The target is a DUF2188 domain-containing protein from Kribbella, possibly a single domain of it.

Target sequence: MADPVELTVVQVRDGDRWRGVAVIDGRNYPDRASFDQAVMDAFDTLAELRIPSQLATRDVTATEPPSQLPAWYDYRKTLAPKGAGETE

Starting nanobody, numbered sequentially along its chain: EVQLVESGGGVVQPGGSLRLSCAASGSISNVFFVAWYRQAPGKQRELVALILGEDYAVSADSVKGRFTISRVNAKDTVYLQMNSLRPEDTALYYCYMKLQEGPSNTDYWGQGTLVTVSS

A model of the two together, with the target as the first chain:
């Protein structure tokens, strides 16, 4: 059985409420390890900045529309080598 | 790859205003955050202001209400509006961007622009 696909919302403290500012959508990742790496990178970055923040993760289905929040990390853009010779 | 070039620094009297600019050579729509840092002589570099994601902006307590960060994605430019300047704001100001590239995030620093606040 395949692992569930997850979506993580990056939230920041806004007064007495949490506000989503970015999303890490597991549907955009080729495997669980690459998704987990993106989540850990977001966690480490937020901790370094000391911005009151949290990550809220849930399961997501293929039929759910894409998030309207900007992507924190789009692993698909990082899978292709960069440079003129990389597409050969 | 992104190159950052700051401008707008200079000498200004207390109570004055300056607007710093940071021009990026690449698209800044793929950033995790953009920020301004500053470093005064003999002090550690400190965060001044940042934009997280698309529009979540914060300023450090020391400049809150006086400095405002803004970003224009179509022009790949980040600004810092500095009002009510004080001598303690004298520092080298750096533009910073953390981008989503490759398996690890990439961070870029500008070379800095000097702001001197003196009577």
């Amino acid at each position: 059985m395949a692992d569930p696909v997850e979506l993580t919302v990056v939230q920041v403290r806004d007064g007495d409420r949490w506000r989503g500012v970015a999303v890490i959508d597991g549907r955009n990742y080729p495997d669980r390890a690459s998704f987990d790496q993106a989540v850990m990178d977001a966690f480490d970055t937020l901790a370094e900045l000391r911005i009151p923040s949290q990550l809220a993760t849930r399961d997501v289905t293929a039929t759910e529309p894409p998030s309207q929040l900007p992507a924190w990390y789009d692993y698909r853009k990082t899978l292709a080598p960069k440079g003129a010779g990389e597409t050969e | 790859e992104v190159q950052l070039v700051e401008s707008g620094g200079g000498v200004v009297q207390p109570g004055g205003s300056l607007r710093l600019s940071c021009a990026a050579s690449g698209s800044i729509s793929n950033v995790f955050f953009v920020a301004w840092y500053r470093q005064a002589p003999g002090k550690q570099r400190e965060l001044v202001a940042l934009i997280l994601g698309e529009d979540y902006a914060v300023s450090a307590d020391s400049v809150k209400g006086r400095f405002t960060i803004s970003r224009v994605n179509a022009k790949d430019t980040v600004y810092l509006q500095m009002n009510s300047l004080r001598p303690e704001d004298t520092a080298l100001y750096y533009c910073y961007m953390k981008l989503q590239e490759g398996p690890s995030n990439t961070d870029y620093w500008g070379q800095g622009t000097l702001v001197t606040v003196s009577s």

However plausible they look, the structures and binding effects below are all computed, not measured.

## Variant 1

Claim: the F33R, L50F variant and the starting binder bind the target about equally. True or false?

Prediction: false; the variant binds worse. Binder F33 originally rests against target T45, and binder L50 grazes target L49. The variant cannot be placed reliably, so its contacts offer no explanation. The starting design remains the running best.

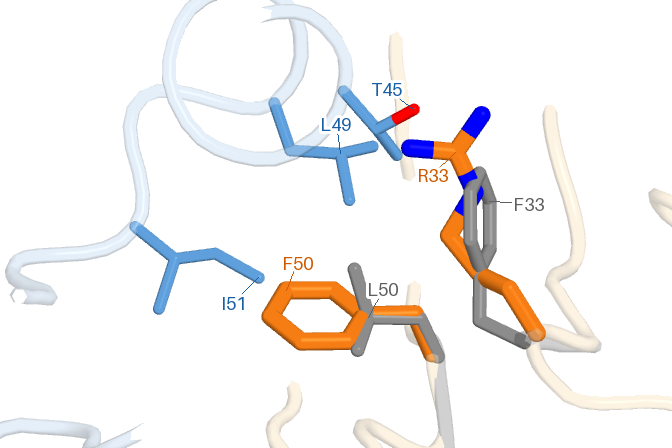
F33R and L50F overlaid on the earlier pose near target T45, L49 and I51, with old side chains gray, new ones orange and target residues blue. Each close-up shows one of several predicted models, with close polar atoms joined by dashes; some don't hold up in repeat predictions, and the text doesn't count them.

## Variant 2

Imagine a binder that differs from the running best only by K98R. How would its affinity compare?

Prediction: roughly unchanged. In CDR3, K98 has no lasting partner, whereas arginine forms a salt bridge with target E48 in a shifted pose. The bridge brings no evident gain, and the edit is dropped.

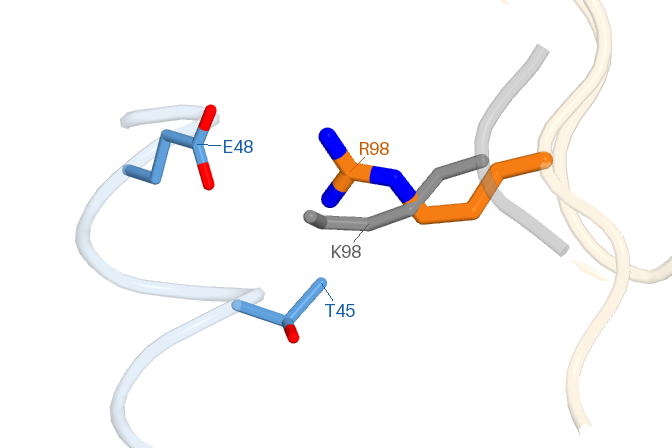
K98R beside target T45 and E48.

## Variant 3

Is the Y56F, P103S variant a poorer binder than the running best?

Prediction: no, an equivalent one. As the pose shifts, the binder's ring at 56 stays against target V12 and V21 but trades I51 for R19. Binder position 103 loses its backbone hydrogen bond to target Y73. Neither edit is kept.

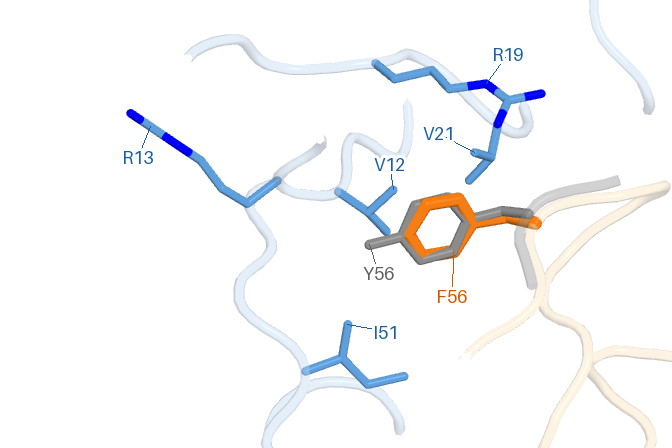
Y56F among target V12, R19, V21 and I51.

## Variant 4

Can N105R be regarded as beneficial for engaging the target?

Prediction: no, it is inconsequential. Binder N105 only brushes target Y73, and arginine finds no stable partner in the shifted pose, so there seems little to lose or gain. N105 stays.

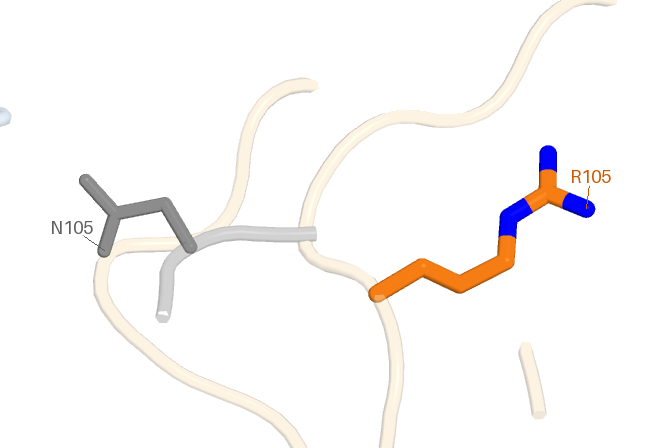
N105R, with the old binder overlaid on the new pose and no target residue near enough to draw.

## Variant 5

Does F32W affect how the binder holds the target?

Prediction: it seems to; binding improves. In CDR1, F32 makes no persistent contact, but tryptophan lies against target A22, A42 and L46. The pose shifts, and binder L52 gains target I51. The larger ring probably helps by covering nonpolar surface between strand and helix. This becomes the running best.

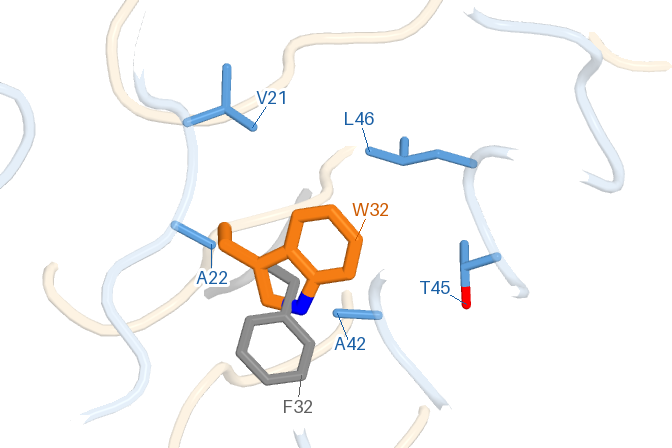
F32W near target A22, A42 and L46, with the old binder overlaid on the new pose.

## Variant 6

With W32 in place, does K98R leave affinity intact?

Prediction: yes, it is about the same. Lysine skims target T45, and arginine reaches D41, A42 and T45 just as lightly, while binder L52 loses its packing against target I51. The edit is set aside.

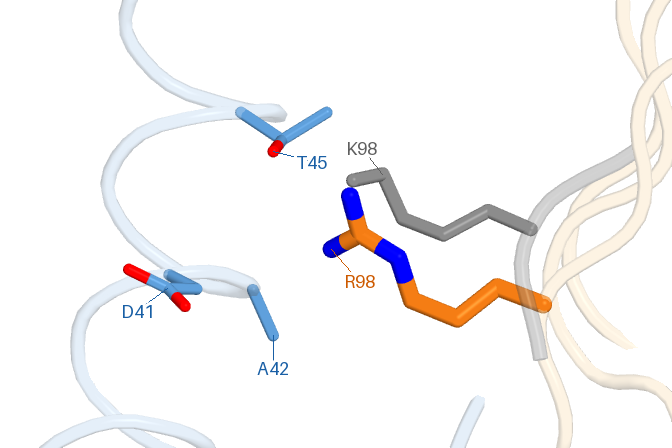
K98R near target D41, A42 and T45.

## Variant 7

Claim: the L52I variant and the running best bind about equally. True or false?

Prediction: false; the variant binds worse. In CDR2, L52 nestles among target V21, L46 and I51, while the variant has no dependable pose. Isoleucine is similarly hydrophobic but branches nearer the backbone, suggesting that shape matters here. L52 stays.

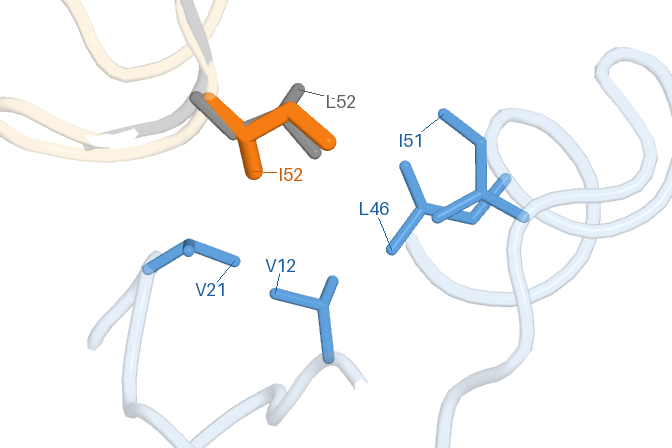
L52I overlaid on the earlier pose near target V21, L46 and I51.

## Variant 8

Imagine the running best with D55G and Q100A. How would its affinity compare?

Prediction: far lower. Binder D55 forms a salt bridge with target R19. Binder Q100 hydrogen-bonds to the backbone of target V23 and, through its own backbone, to target Y29. Removing both polar side chains leaves no convincing pose, and either loss could be responsible. Both edits are discarded.

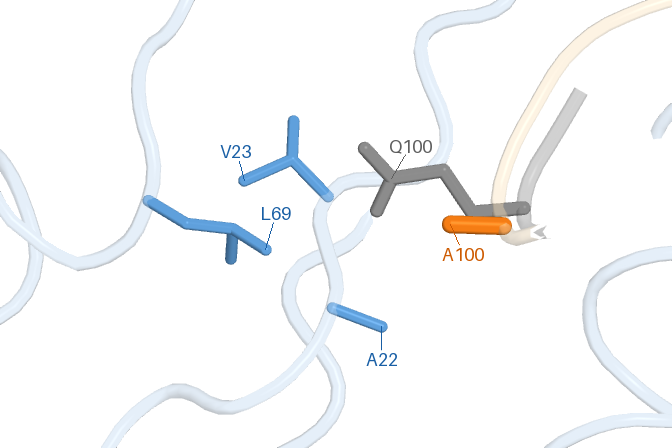
Q100A overlaid on the earlier pose near target A22, V23 and L69.

## Variant 9

Is the G53F, N105K variant a poorer binder than the running best?

Prediction: yes, a poorer one. Binder G53 lies just within reach of target V21 and L69, while binder N105 has no regular partner. A bulky ring at 53 may crowd the interface, but the variant's placement is uncertain and the edits are not separated. Neither is kept.

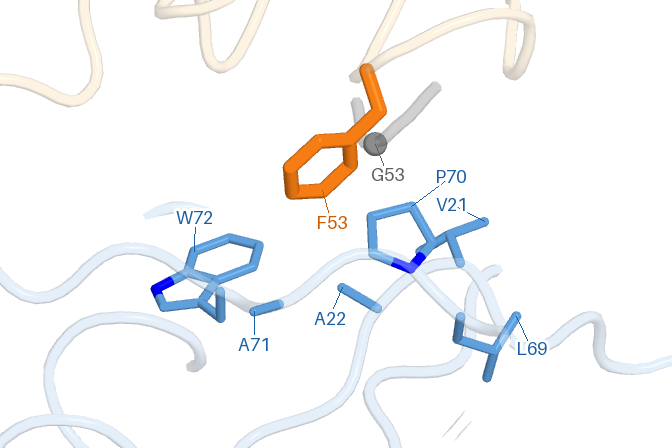
G53F near target V21, L69 and W72.

## Variant 10

Can L52T be regarded as beneficial for binding?

Prediction: no, it is detrimental. Leucine's packing against target V21, L46 and I51 gives way to an unresolved pose. Threonine is smaller, more polar and, like isoleucine, branched near the backbone, so it probably fits this nonpolar patch poorly. L52 again stays.

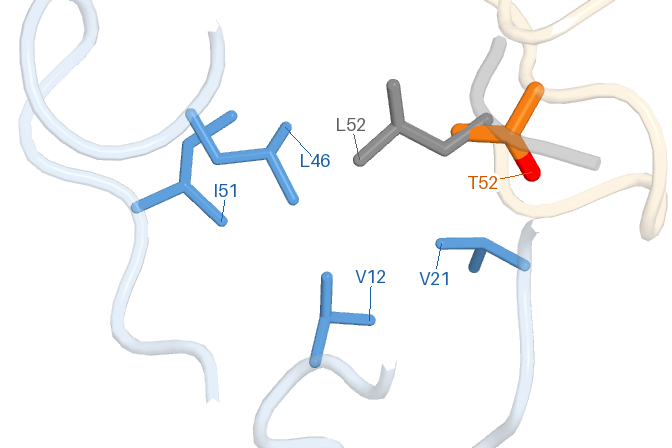
L52T overlaid on the earlier pose near target V21, L46 and I51.

## Variant 11

Does P103L affect binding?

Prediction: it doesn't appear to. Binder P103 now only grazes target Y29, and leucine makes no lasting contact, suggesting a peripheral position. Proline is retained.

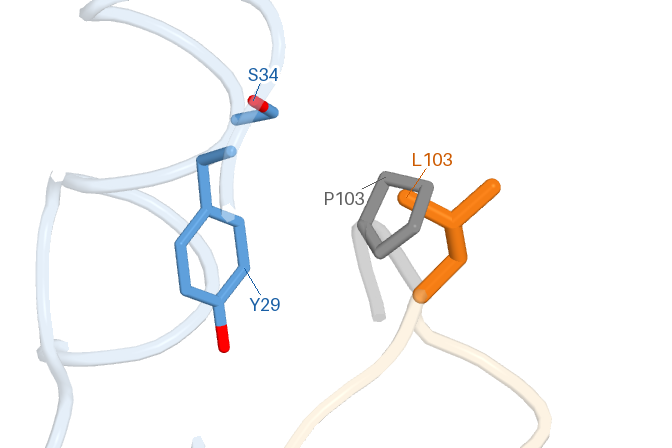
P103L near target Y29 and S34.

## Variant 12

Do Q100V and N105K together leave affinity unchanged?

Prediction: no, affinity increases. Binder position 100 exchanges its hydrogen bonds to target V23 and Y29 for packing against I24, while binder position 105 remains unengaged. The new hydrophobic contact is the likelier cause, though neither edit is tested alone. Both enter the running best.

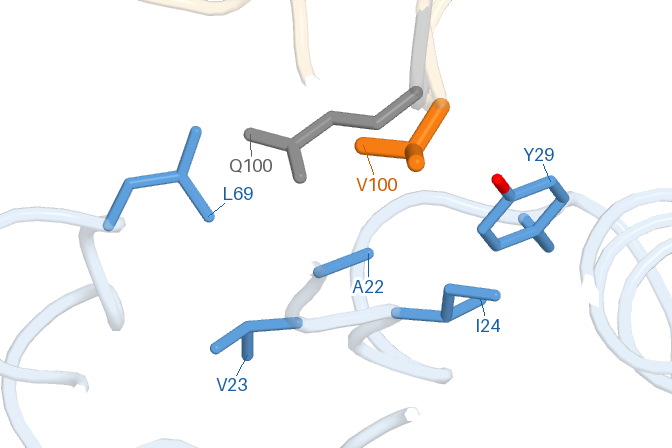
Q100V near target V23, I24 and Y29.

## Variant 13

Claim: the L50N, Y56F variant and the running best bind about equally. True or false?

Prediction: false; the variant binds far worse. The binder's ring at 56 still meets target V12, D14 and R19, but without its hydroxyl it loses a hydrogen bond to the R13 backbone. Binder L50 lightly touches target L49 and I51, whereas polar asparagine brushes only L49. Binder K98 does gain packing against target T45.

Either edit could explain the drop: Y56F is tolerated in variant 3, but there it has no R13 bond to lose. Both are rejected.

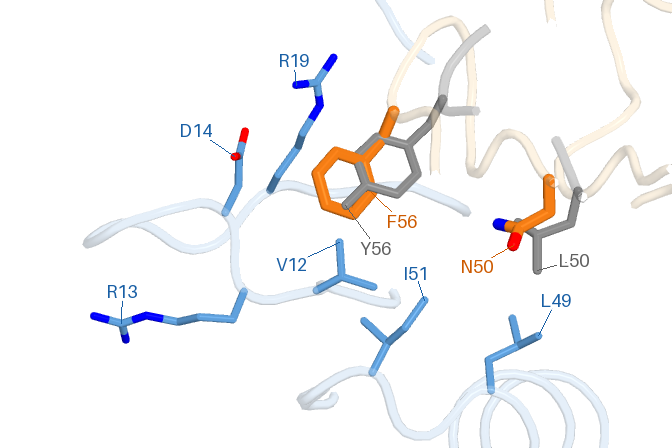
Y56F and L50N with target V12, R13, D14, R19, L49 and I51.

## Variant 14

Imagine adding W32L and K98R to the running best. How would affinity compare?

Prediction: it would be higher. Binder L32 keeps target A42 and L46 but gives up A22 and T45. Binder R98 packs against and hydrogen-bonds to target T45, which lysine only skims. In the shifted pose, binder L50 takes over target I51 from binder L52, and binder E101 hydrogen-bonds to target Y29.

K98R alone is neutral in two earlier settings, so the smaller residue at 32 may give arginine room to work. Both edits are carried forward.

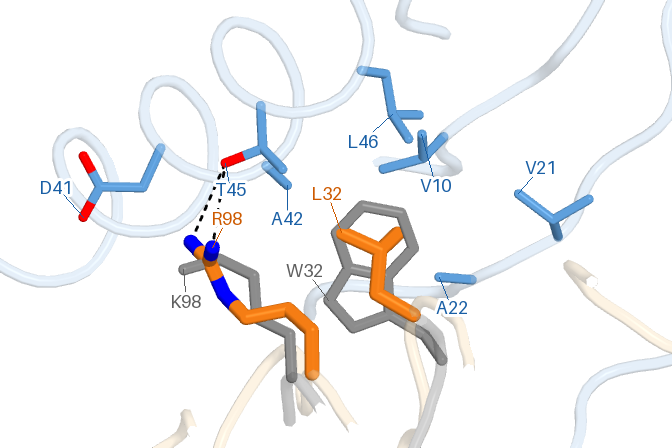
W32L and K98R near target A22, A42, T45 and L46.

## Variant 15

Is the E101S variant a poorer binder than the running best?

Prediction: no, a better one. In CDR3, E101 hydrogen-bonds to target Y29. Serine holds Y29 through its own backbone, sits against target A38 and hydrogen-bonds to target D41. A small, neutral hydroxyl probably suits that acidic neighbor better than another negative charge. The pose shifts, costing binder Y56 its packing against target R19. The edit is kept.

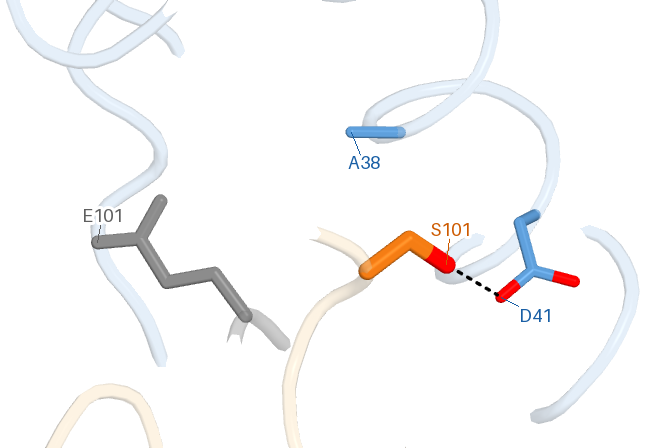
E101S near target A38 and D41, with the old binder overlaid on the new pose.

## Variant 16

Can V58A with V100E be regarded as beneficial?

Prediction: no, the pair is inconsequential. Binder position 58, previously unengaged, now brushes target L49 and I51. Binder position 100 swaps packing against target I24 for a backbone hydrogen bond to Y29. The pose is different, which makes either edit hard to interpret, and neither is adopted.

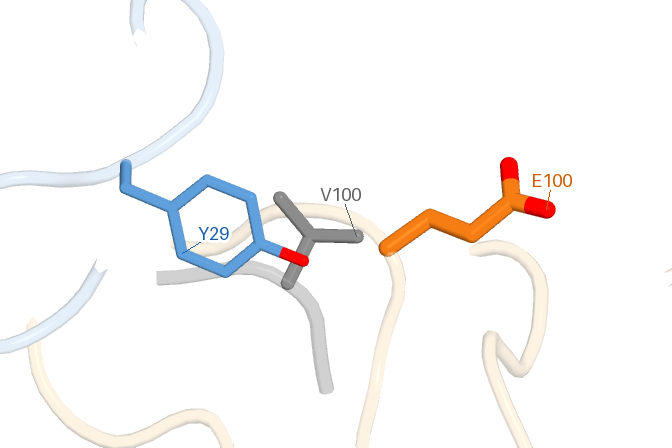
V100E near target Y29, with the old binder overlaid on the new pose.

## What the target favors

The best design overall carries F32L, K98R, Q100V, E101S and N105K. It is predicted to bind far better than the start, with moderate confidence in its modelled interface.

Final sequence: EVQLVESGGGVVQPGGSLRLSCAASGSISNVLFVAWYRQAPGKQRELVALILGEDYAVSADSVKGRFTISRVNAKDTVYLQMNSLRPEDTALYYCYMRLVSGPSKTDYWGQGTLVTVSS

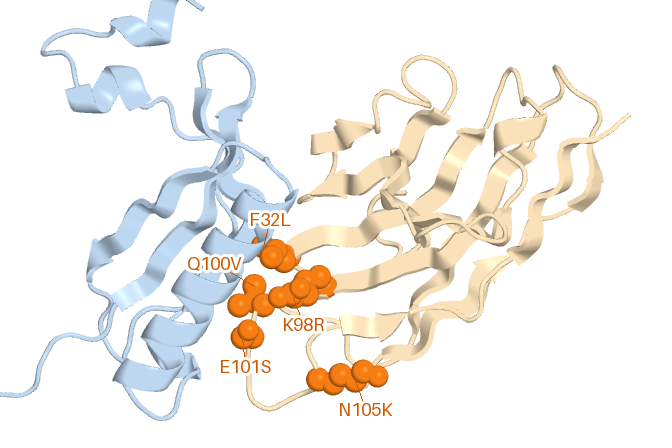
The final complex, with the target pale blue, the binder pale orange and side chains that differ from the start as orange spheres.

The predictions favor hydrophobic cover for the target's helix and its surroundings. Binder L32 and F33 together cover target A42, T45, L46 and L49, binder L50 meets target L49 and I51, and binder L52 meets target V21 and L46. Binder V100 adds target I24, although glutamate is tolerated there alongside V58A in another pose.

Around this core, they favor well-placed polar groups on the binder: aspartate at 55 for target R19, tyrosine at 56 for target V12 and the R13 backbone, arginine at 98 (together with leucine at 32) for target T45, and a small hydroxyl at 101 for target D41. Binder positions 103 and 105 appear to contribute little.

The predictions argue against isoleucine or threonine at binder position 52. With less certainty about the individual edits, they also disfavor F33R with L50F, G53F with N105K and, most strongly, D55G with Q100A and L50N with Y56F, two pairs that each remove polar bonds to the target's strands.